Biochemist: The target is the perlucin-like protein of Saccostrea cucullata: MRMISRIPLLSLVVATFSGIDYVGADCPNNWRGYSGNCYLFLTHLPMNWQSAWDYCAHMGAKLVEIETFAEDNFIKQNAKDFHFHDCFWLGGSDAVLPGVWIWATSRSHLLYTNWGPGEPNHIHSDNEHCLNLYYFTGYNTYFWNDDVCDYHCHPICEQPSIPGGSIFGRR

The starting minibinder is: MKEELRKRLREITDKLVDENYDESFDDIELSDDEDDWGEELGLFIDTVRFAVKAVLEEEGIFDFTPFEINKIILEVMREFKERR

Computed backbone of the complex, before any changes:
């Protein structure tokens, strides 16, 4: 049922369908919803990459893994909205095999990327095994950057949303 | 310990601003809001921050975020402008 359909009572729905479920996103307080996922920007807790990975894992989430242009744009726009232009850790690393970037939780290769100018071959490549979202002030935007894992950046945690409603386990 | 690291950050930043300062910045307001920075100031601050970061890395210092380094760069630039 559900029509494909519902919803519950939900609404907004992107569509004009009566009563069928399309993807709805319910996220915990302070998490930001997008396309079936919830994202938490820990703007007050900068830490090294391993600590960021562990922190998200302890919350039942993961350090964010970005698979599409649309997801990247959502992440970058939210990062810019904090107006403090600090770096954010992403869930990517090439520490297992330098030069071969993978998402550390899913163990999949990076297919979509948004490397900054000259990245990832920036300085000290043998020490830069962790992926962050780094603000390039001259470009007034964020790009992906390979960085030393010991630097402190703010984690972005990601977890699947839980669709609301009595049909599929609404919160 | 953190005070000593901040002191070292400031020393490095003073030197690198002094070495790279462009007189064209004498007439530019140095806003605390990074969103107000124009392209030329932004590129200068990027250049100095990457140089500061490289020196800190050589000394094994990873404690400062880009935001914290940018704040120090801005403070140093303001003092530099006042001395000119």
């Amino acid at each position: 049922m559900r029509m494909i359909s519902r919803i519950p009572l939900l609404s907004l729905v992107v569509a004009t369908f009566s009563g069928i479920d399309y993807v709805g996103a319910d996220c915990p307080n302070n998490w930001r919803g997008y396309s079936g996922n919830c994202y938490l920007f820990l703007t007050h807790l900068p830490m090294n990459w391993q600590s960021a990975w562990d922190y998200c894992a302890h919350m039942g989430a993961k350090l964010v893994e970005i698979e599409t242009f649309a997801e990247d744009n959502f992440i970058k726009q939210n990062a810019k909205d904090f107006h403090f232009h600090d770096c954010f850790w992403l869930g990517g690393s090439d520490a297992v095999l330098p030069g071969v970037w993978i998402w550390a939780t899913s163990r999949s290769h990076l297919l979509y990327t948004n490397w900054g100018p000259g990245e990832p071959n920036h300085i000290h490549s043998d020490n830069e095994h962790c992926l962050n979202l780094y603000y390039f002030t001259g470009y007034n935007t964020y790009f992906w950057n390979d960085d030393v894992c010991d630097y402190h950046c703010h984690p972005i945690c990601e977890q699947p949303s839980i669709p609301g409603g009595s049909i599929f386990g609404r919160r | 310990m953190k005070e000593e690291l901040r002191k070292r950050l400031r020393e490095i930043t003073d030197k690198l601003v002094d070495e790279n300062y462009d007189e064209s910045f004498d007439d530019i307001e140095l806003s605390d809001d990074e969103d107000d920075w124009g392209e030329e100031l932004g590129l200068f601050i990027d250049t100095v921050r990457f140089a500061v970061k490289a020196v800190l890395e050589e000394e094994g210092i990873f404690d400062f975020t880009p935001f914290e380094i940018n704040k120090i760069i801005l403070e140093v630039m303001r003092e530099f402008k006042e001395r000119r």

Structural biologist: All structures and binding effects here come from computation rather than measurement.

Biochemist: What does the binder substitution F64D do?

Structural biologist: Predicted affinity is far lower, so the starting sequence remains the working design. F64, in a loop, only grazes the target's Y151, yet with aspartate there the binder cannot be placed confidently. That slight contact doesn't explain so large a loss; perhaps the ring supports the binder's own fold.

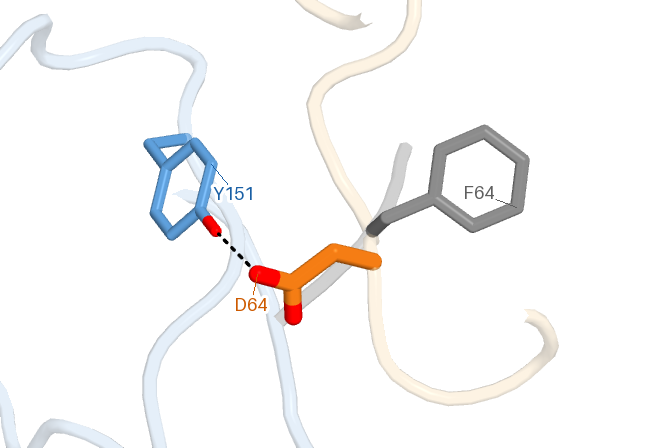
F64D beside target Y151, with the old side chain gray, the new one orange and the target residue blue. Only one of the repeated predictions is pictured each time, with dashes for its possible hydrogen bonds; the text follows the consensus of the predictions, so the two can differ.

Biochemist: And K53E with E57D, in helix 3?

Structural biologist: Predicted affinity is about the same, and neither is kept. Position 53 trades its salt bridge with target D147 and packing against Y151 for a hydrogen bond and packing with Y134, while its backbone still bonds to Y151. Shortening residue 57 loses its Y151 contacts but removes a like-charge approach to D147. These changes may cancel.

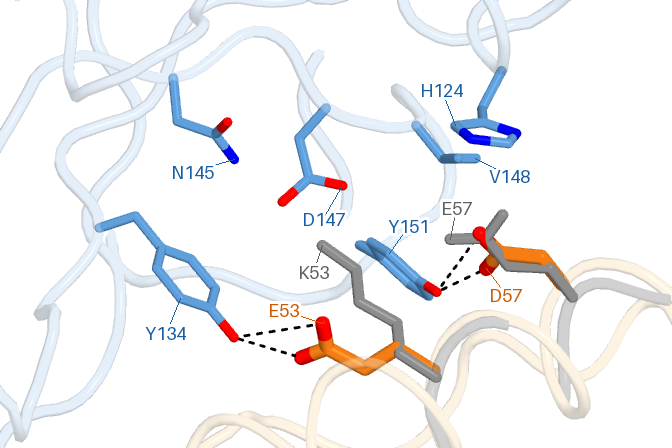
K53E and E57D with target Y134, D147 and Y151.

Biochemist: How does D46Y fare?

Structural biologist: It is predicted to bind worse and is dropped. D46, in helix 3, hydrogen-bonds to target T137 and to the backbone of T137 and G138. Tyrosine yields no reliable binding arrangement, possibly because a bulky ring cannot replace a compact carboxylate so near the backbone.

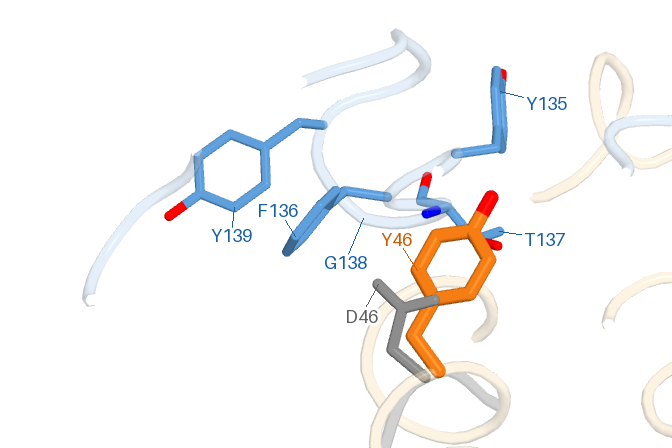
D46Y laid onto the earlier design's pose, near target F136, T137 and G138.

Biochemist: What about L43F together with K53R?

Structural biologist: This is expected to be a stronger binder and becomes the working design. In helix 3, F43 keeps leucine's contact with target G138 and also reaches Y139. R53 preserves the D147 salt bridge and Y151 contacts while adding packing against Y134. Broader contact with these tyrosines may help, though neither substitution is isolated.

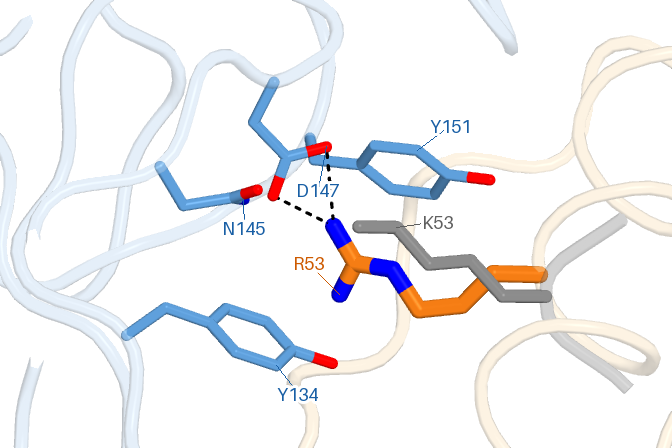
K53R with target Y134, D147 and Y151.

Biochemist: What happens with E34L?

Structural biologist: It is predicted to stabilize the complex and is carried forward. This loop residue loses its hydrogen bond to target H85 but still rests against it, and leucine may be less costly to shield from water than glutamate. Elsewhere, binder I45 replaces W37 against target T137, and binder R49 gains a hydrogen bond to the backbone of target Y135.

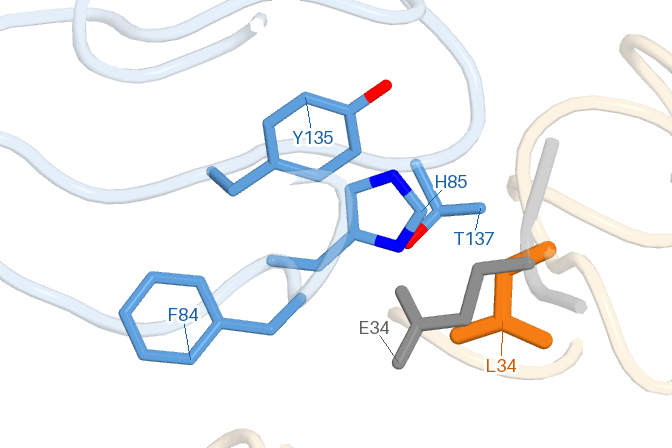
E34L near target F84 and H85.

Biochemist: And the trial pairing E39M with D46E?

Structural biologist: Predicted affinity is lower, so both are discarded. In helix 3, M39 settles against target G138, which glutamate only brushes. But E46 lacks aspartate's bond to the G138 backbone, one of its T137 bonds and its F136 packing. Binder F43, I45 and R49 also lose contacts. The longer acid may fit poorly, though methionine could contribute.

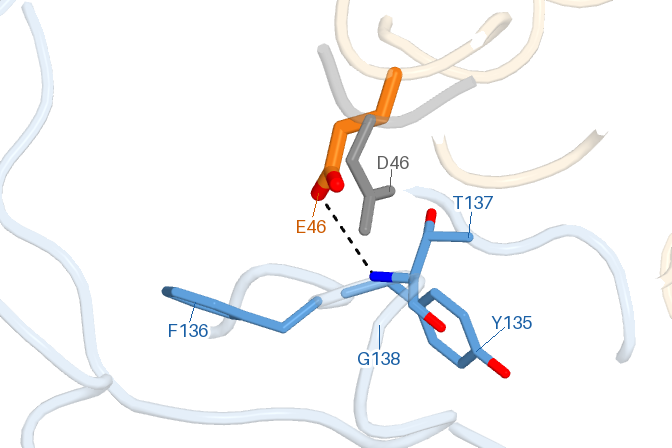
D46E beside target F136, T137 and G138.

Biochemist: What comes of F43Q plus R53F?

Structural biologist: The pair is computed to be roughly neutral, and the working design stands. Q43 loses target Y139 and scarcely reaches G138. F53 gives up the D147 salt bridge but lies against Y134 and Y151, keeping its backbone bond. Aromatic packing may compensate, and neither the ring at 43 nor the salt bridge looks indispensable.

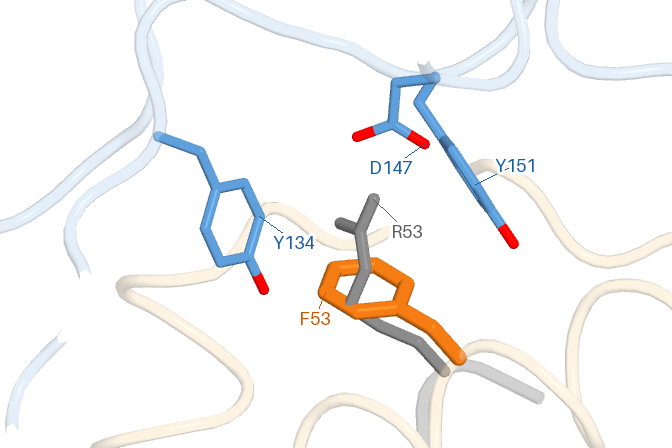
R53F with target Y134, D147 and Y151.

Biochemist: How about F62A?

Structural biologist: That is expected to be a weaker binder, so F62 stays. From its loop, the ring spans target V148, D150 and Y151, whereas alanine reaches only Y151. The lost coverage probably accounts for the difference.

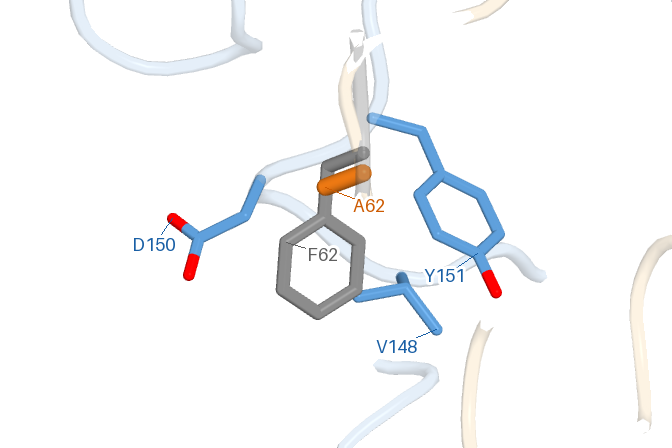
F62A with target V148, D150 and Y151.

Biochemist: And F43L combined with F62I?

Structural biologist: Together they are computed to be unfavorable and are not adopted. L43 loses target Y139, I62 loses target V148, and the backbone of binder R53 no longer bonds to Y151. Hydrophobic character without a ring's reach may be insufficient at 62, but the two effects cannot be separated.

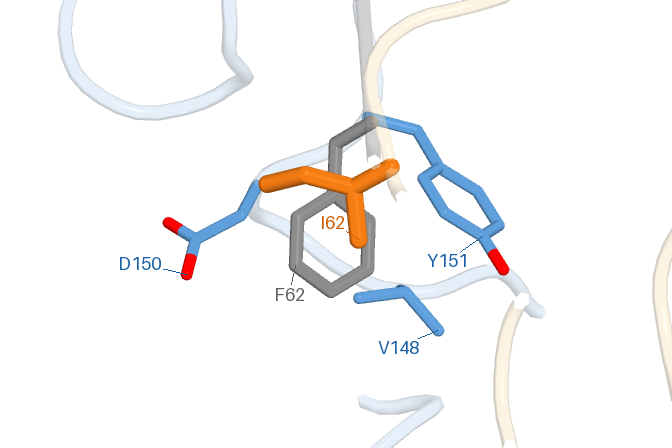
F62I beside target V148, D150 and Y151.

Biochemist: What do T65N and F67I do?

Structural biologist: They are predicted to destabilize the complex greatly, and neither is kept. Loop residue T65 nestles against target P46, D86 and H152 and hydrogen-bonds to D86; asparagine makes no lasting contact. In helix 4, I67 retains target F84 but loses phenylalanine's packing and backbone bond with D86. Other contacts shift too, but releasing D86 at both positions is a plausible cause.

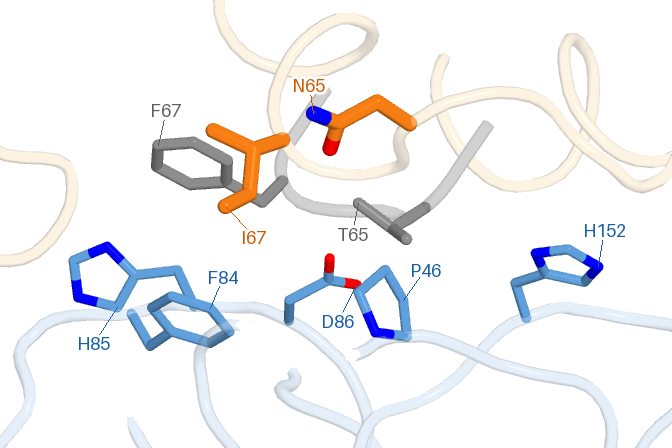
T65N and F67I with target P46, F84, D86 and H152.

Biochemist: What about P66K?

Structural biologist: It is predicted to bind far worse, so proline stays. P66, in helix 4, sits against target C87 and Y134, while the lysine variant has no dependable placement. A long, charged chain probably suits this largely nonpolar spot badly.

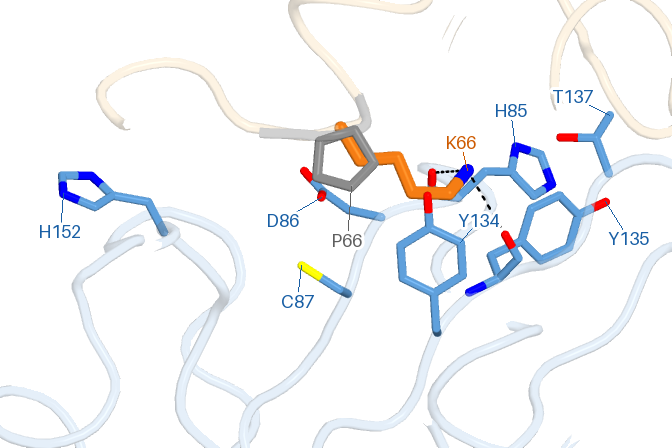
P66K near target D86, C87 and Y134.

Biochemist: And G42N?

Structural biologist: Predicted affinity is lower, and glycine is retained. G42, in helix 3, only skims target T137 and G138. Asparagine presses against T137, but binder F43, D46 and R49 lose contacts with target Y139, F136 and Y135, respectively. The added side chain may wedge the surfaces apart.

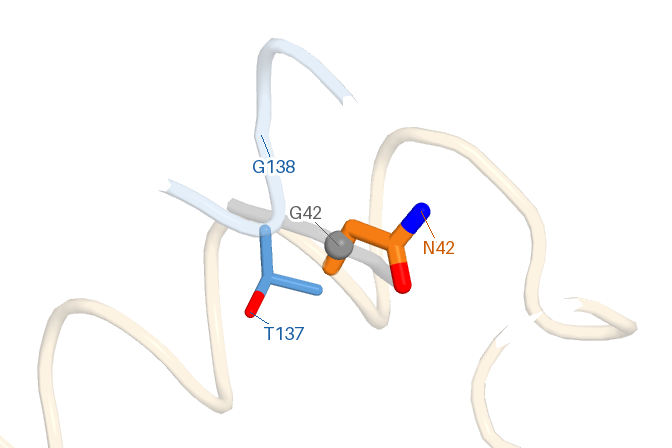
G42N beside target T137 and G138.

Biochemist: How does the trial of F50W with A54K turn out?

Structural biologist: Predicted affinity is higher, and both join the working design. Neither helix 3 position has a persistent target contact beforehand. W50 still has none, and K54 only brushes target S125, E128 and Y151. Lysine might offer some attraction to E128, but the contacts don't explain the gain.

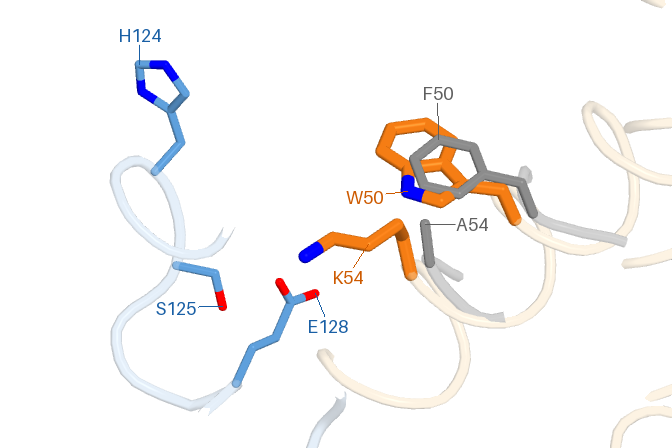
F50W and A54K with target H124, S125 and E128.

Biochemist: What about D63E and P66V?

Structural biologist: The variant is predicted to bind about as well, so the working design is unchanged. Either acid at loop position 63 just grazes target H152. V66 preserves proline's contacts with target C87 and Y134 and adds packing and a backbone bond with D86, while binder T65 stops packing there. Set beside lysine, this suggests that a compact, nonpolar residue matters more than proline itself.

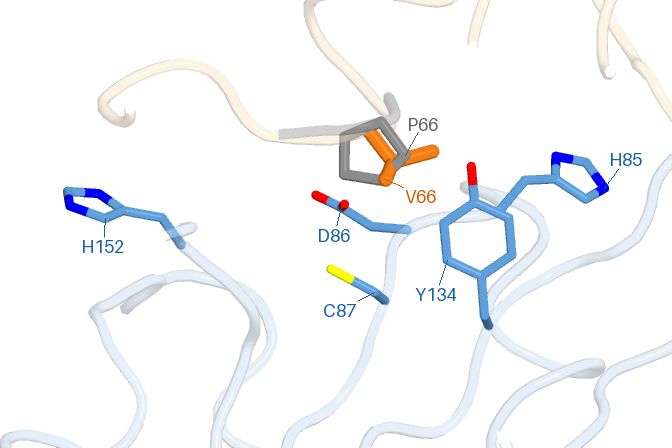
P66V with target D86, C87 and Y134.

Biochemist: And D46E paired with L56F?

Structural biologist: This is expected to be a much weaker binder and is set aside. E46 keeps target F136 and the bonds to the T137 and G138 backbone, but loses its other T137 contacts. Also in helix 3, F56 loses leucine's faint touch on target Y151. These modest changes hardly explain the size of the drop; the larger ring might disturb the binder's own packing.

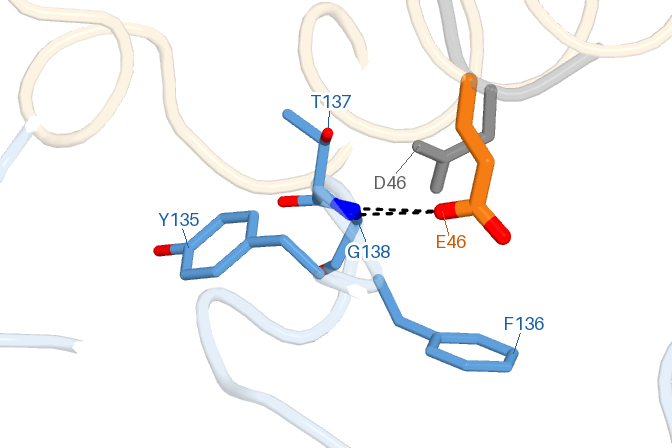
D46E near target F136, T137 and G138.

Biochemist: Which design is best overall?

Structural biologist: The one carrying E34L, L43F, F50W, K53R and A54K. It is predicted to bind far better than the start, with a confidently modelled interface.

Its sequence is: MKEELRKRLREITDKLVDENYDESFDDIELSDDLDDWGEELGFFIDTVRWAVRKVLEEEGIFDFTPFEINKIILEVMREFKERR

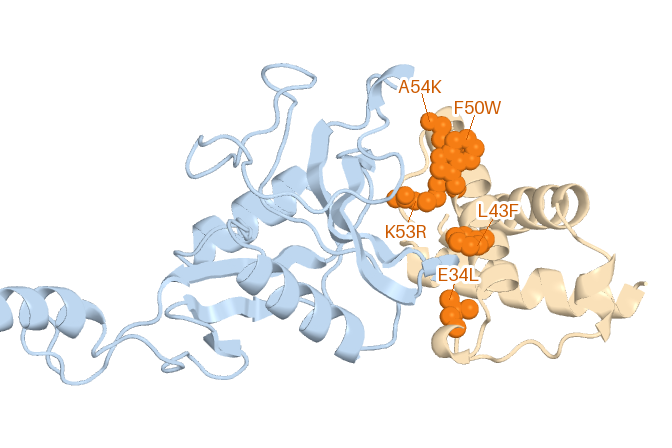
The final complex, with the target pale blue, the binder pale orange and side chains that differ from the start as orange spheres.

Biochemist: What does this target want from a binder?

Structural biologist: The predictions favor aspartate at binder position 46, bonding to target T137 and G138, with glycine nearby at 42. They favor phenylalanine at 62 across target V148, D150 and Y151, proline or valine at 66 against C87 and Y134, and the binder's T65 and F67 holding target D86. Leucine is preferred to glutamate at 34, beside target H85. Binder F43 with R53, and W50 with K54, are favored as pairs, although 53 accepts varied side chains that contact the target's tyrosines.

They argue against lysine at 66, asparagine at 42, larger residues at 46 and smaller ones at 62, though some of that evidence comes from paired substitutions. They also warn against aspartate at 64: a residue that hardly meets the target is not necessarily free to change.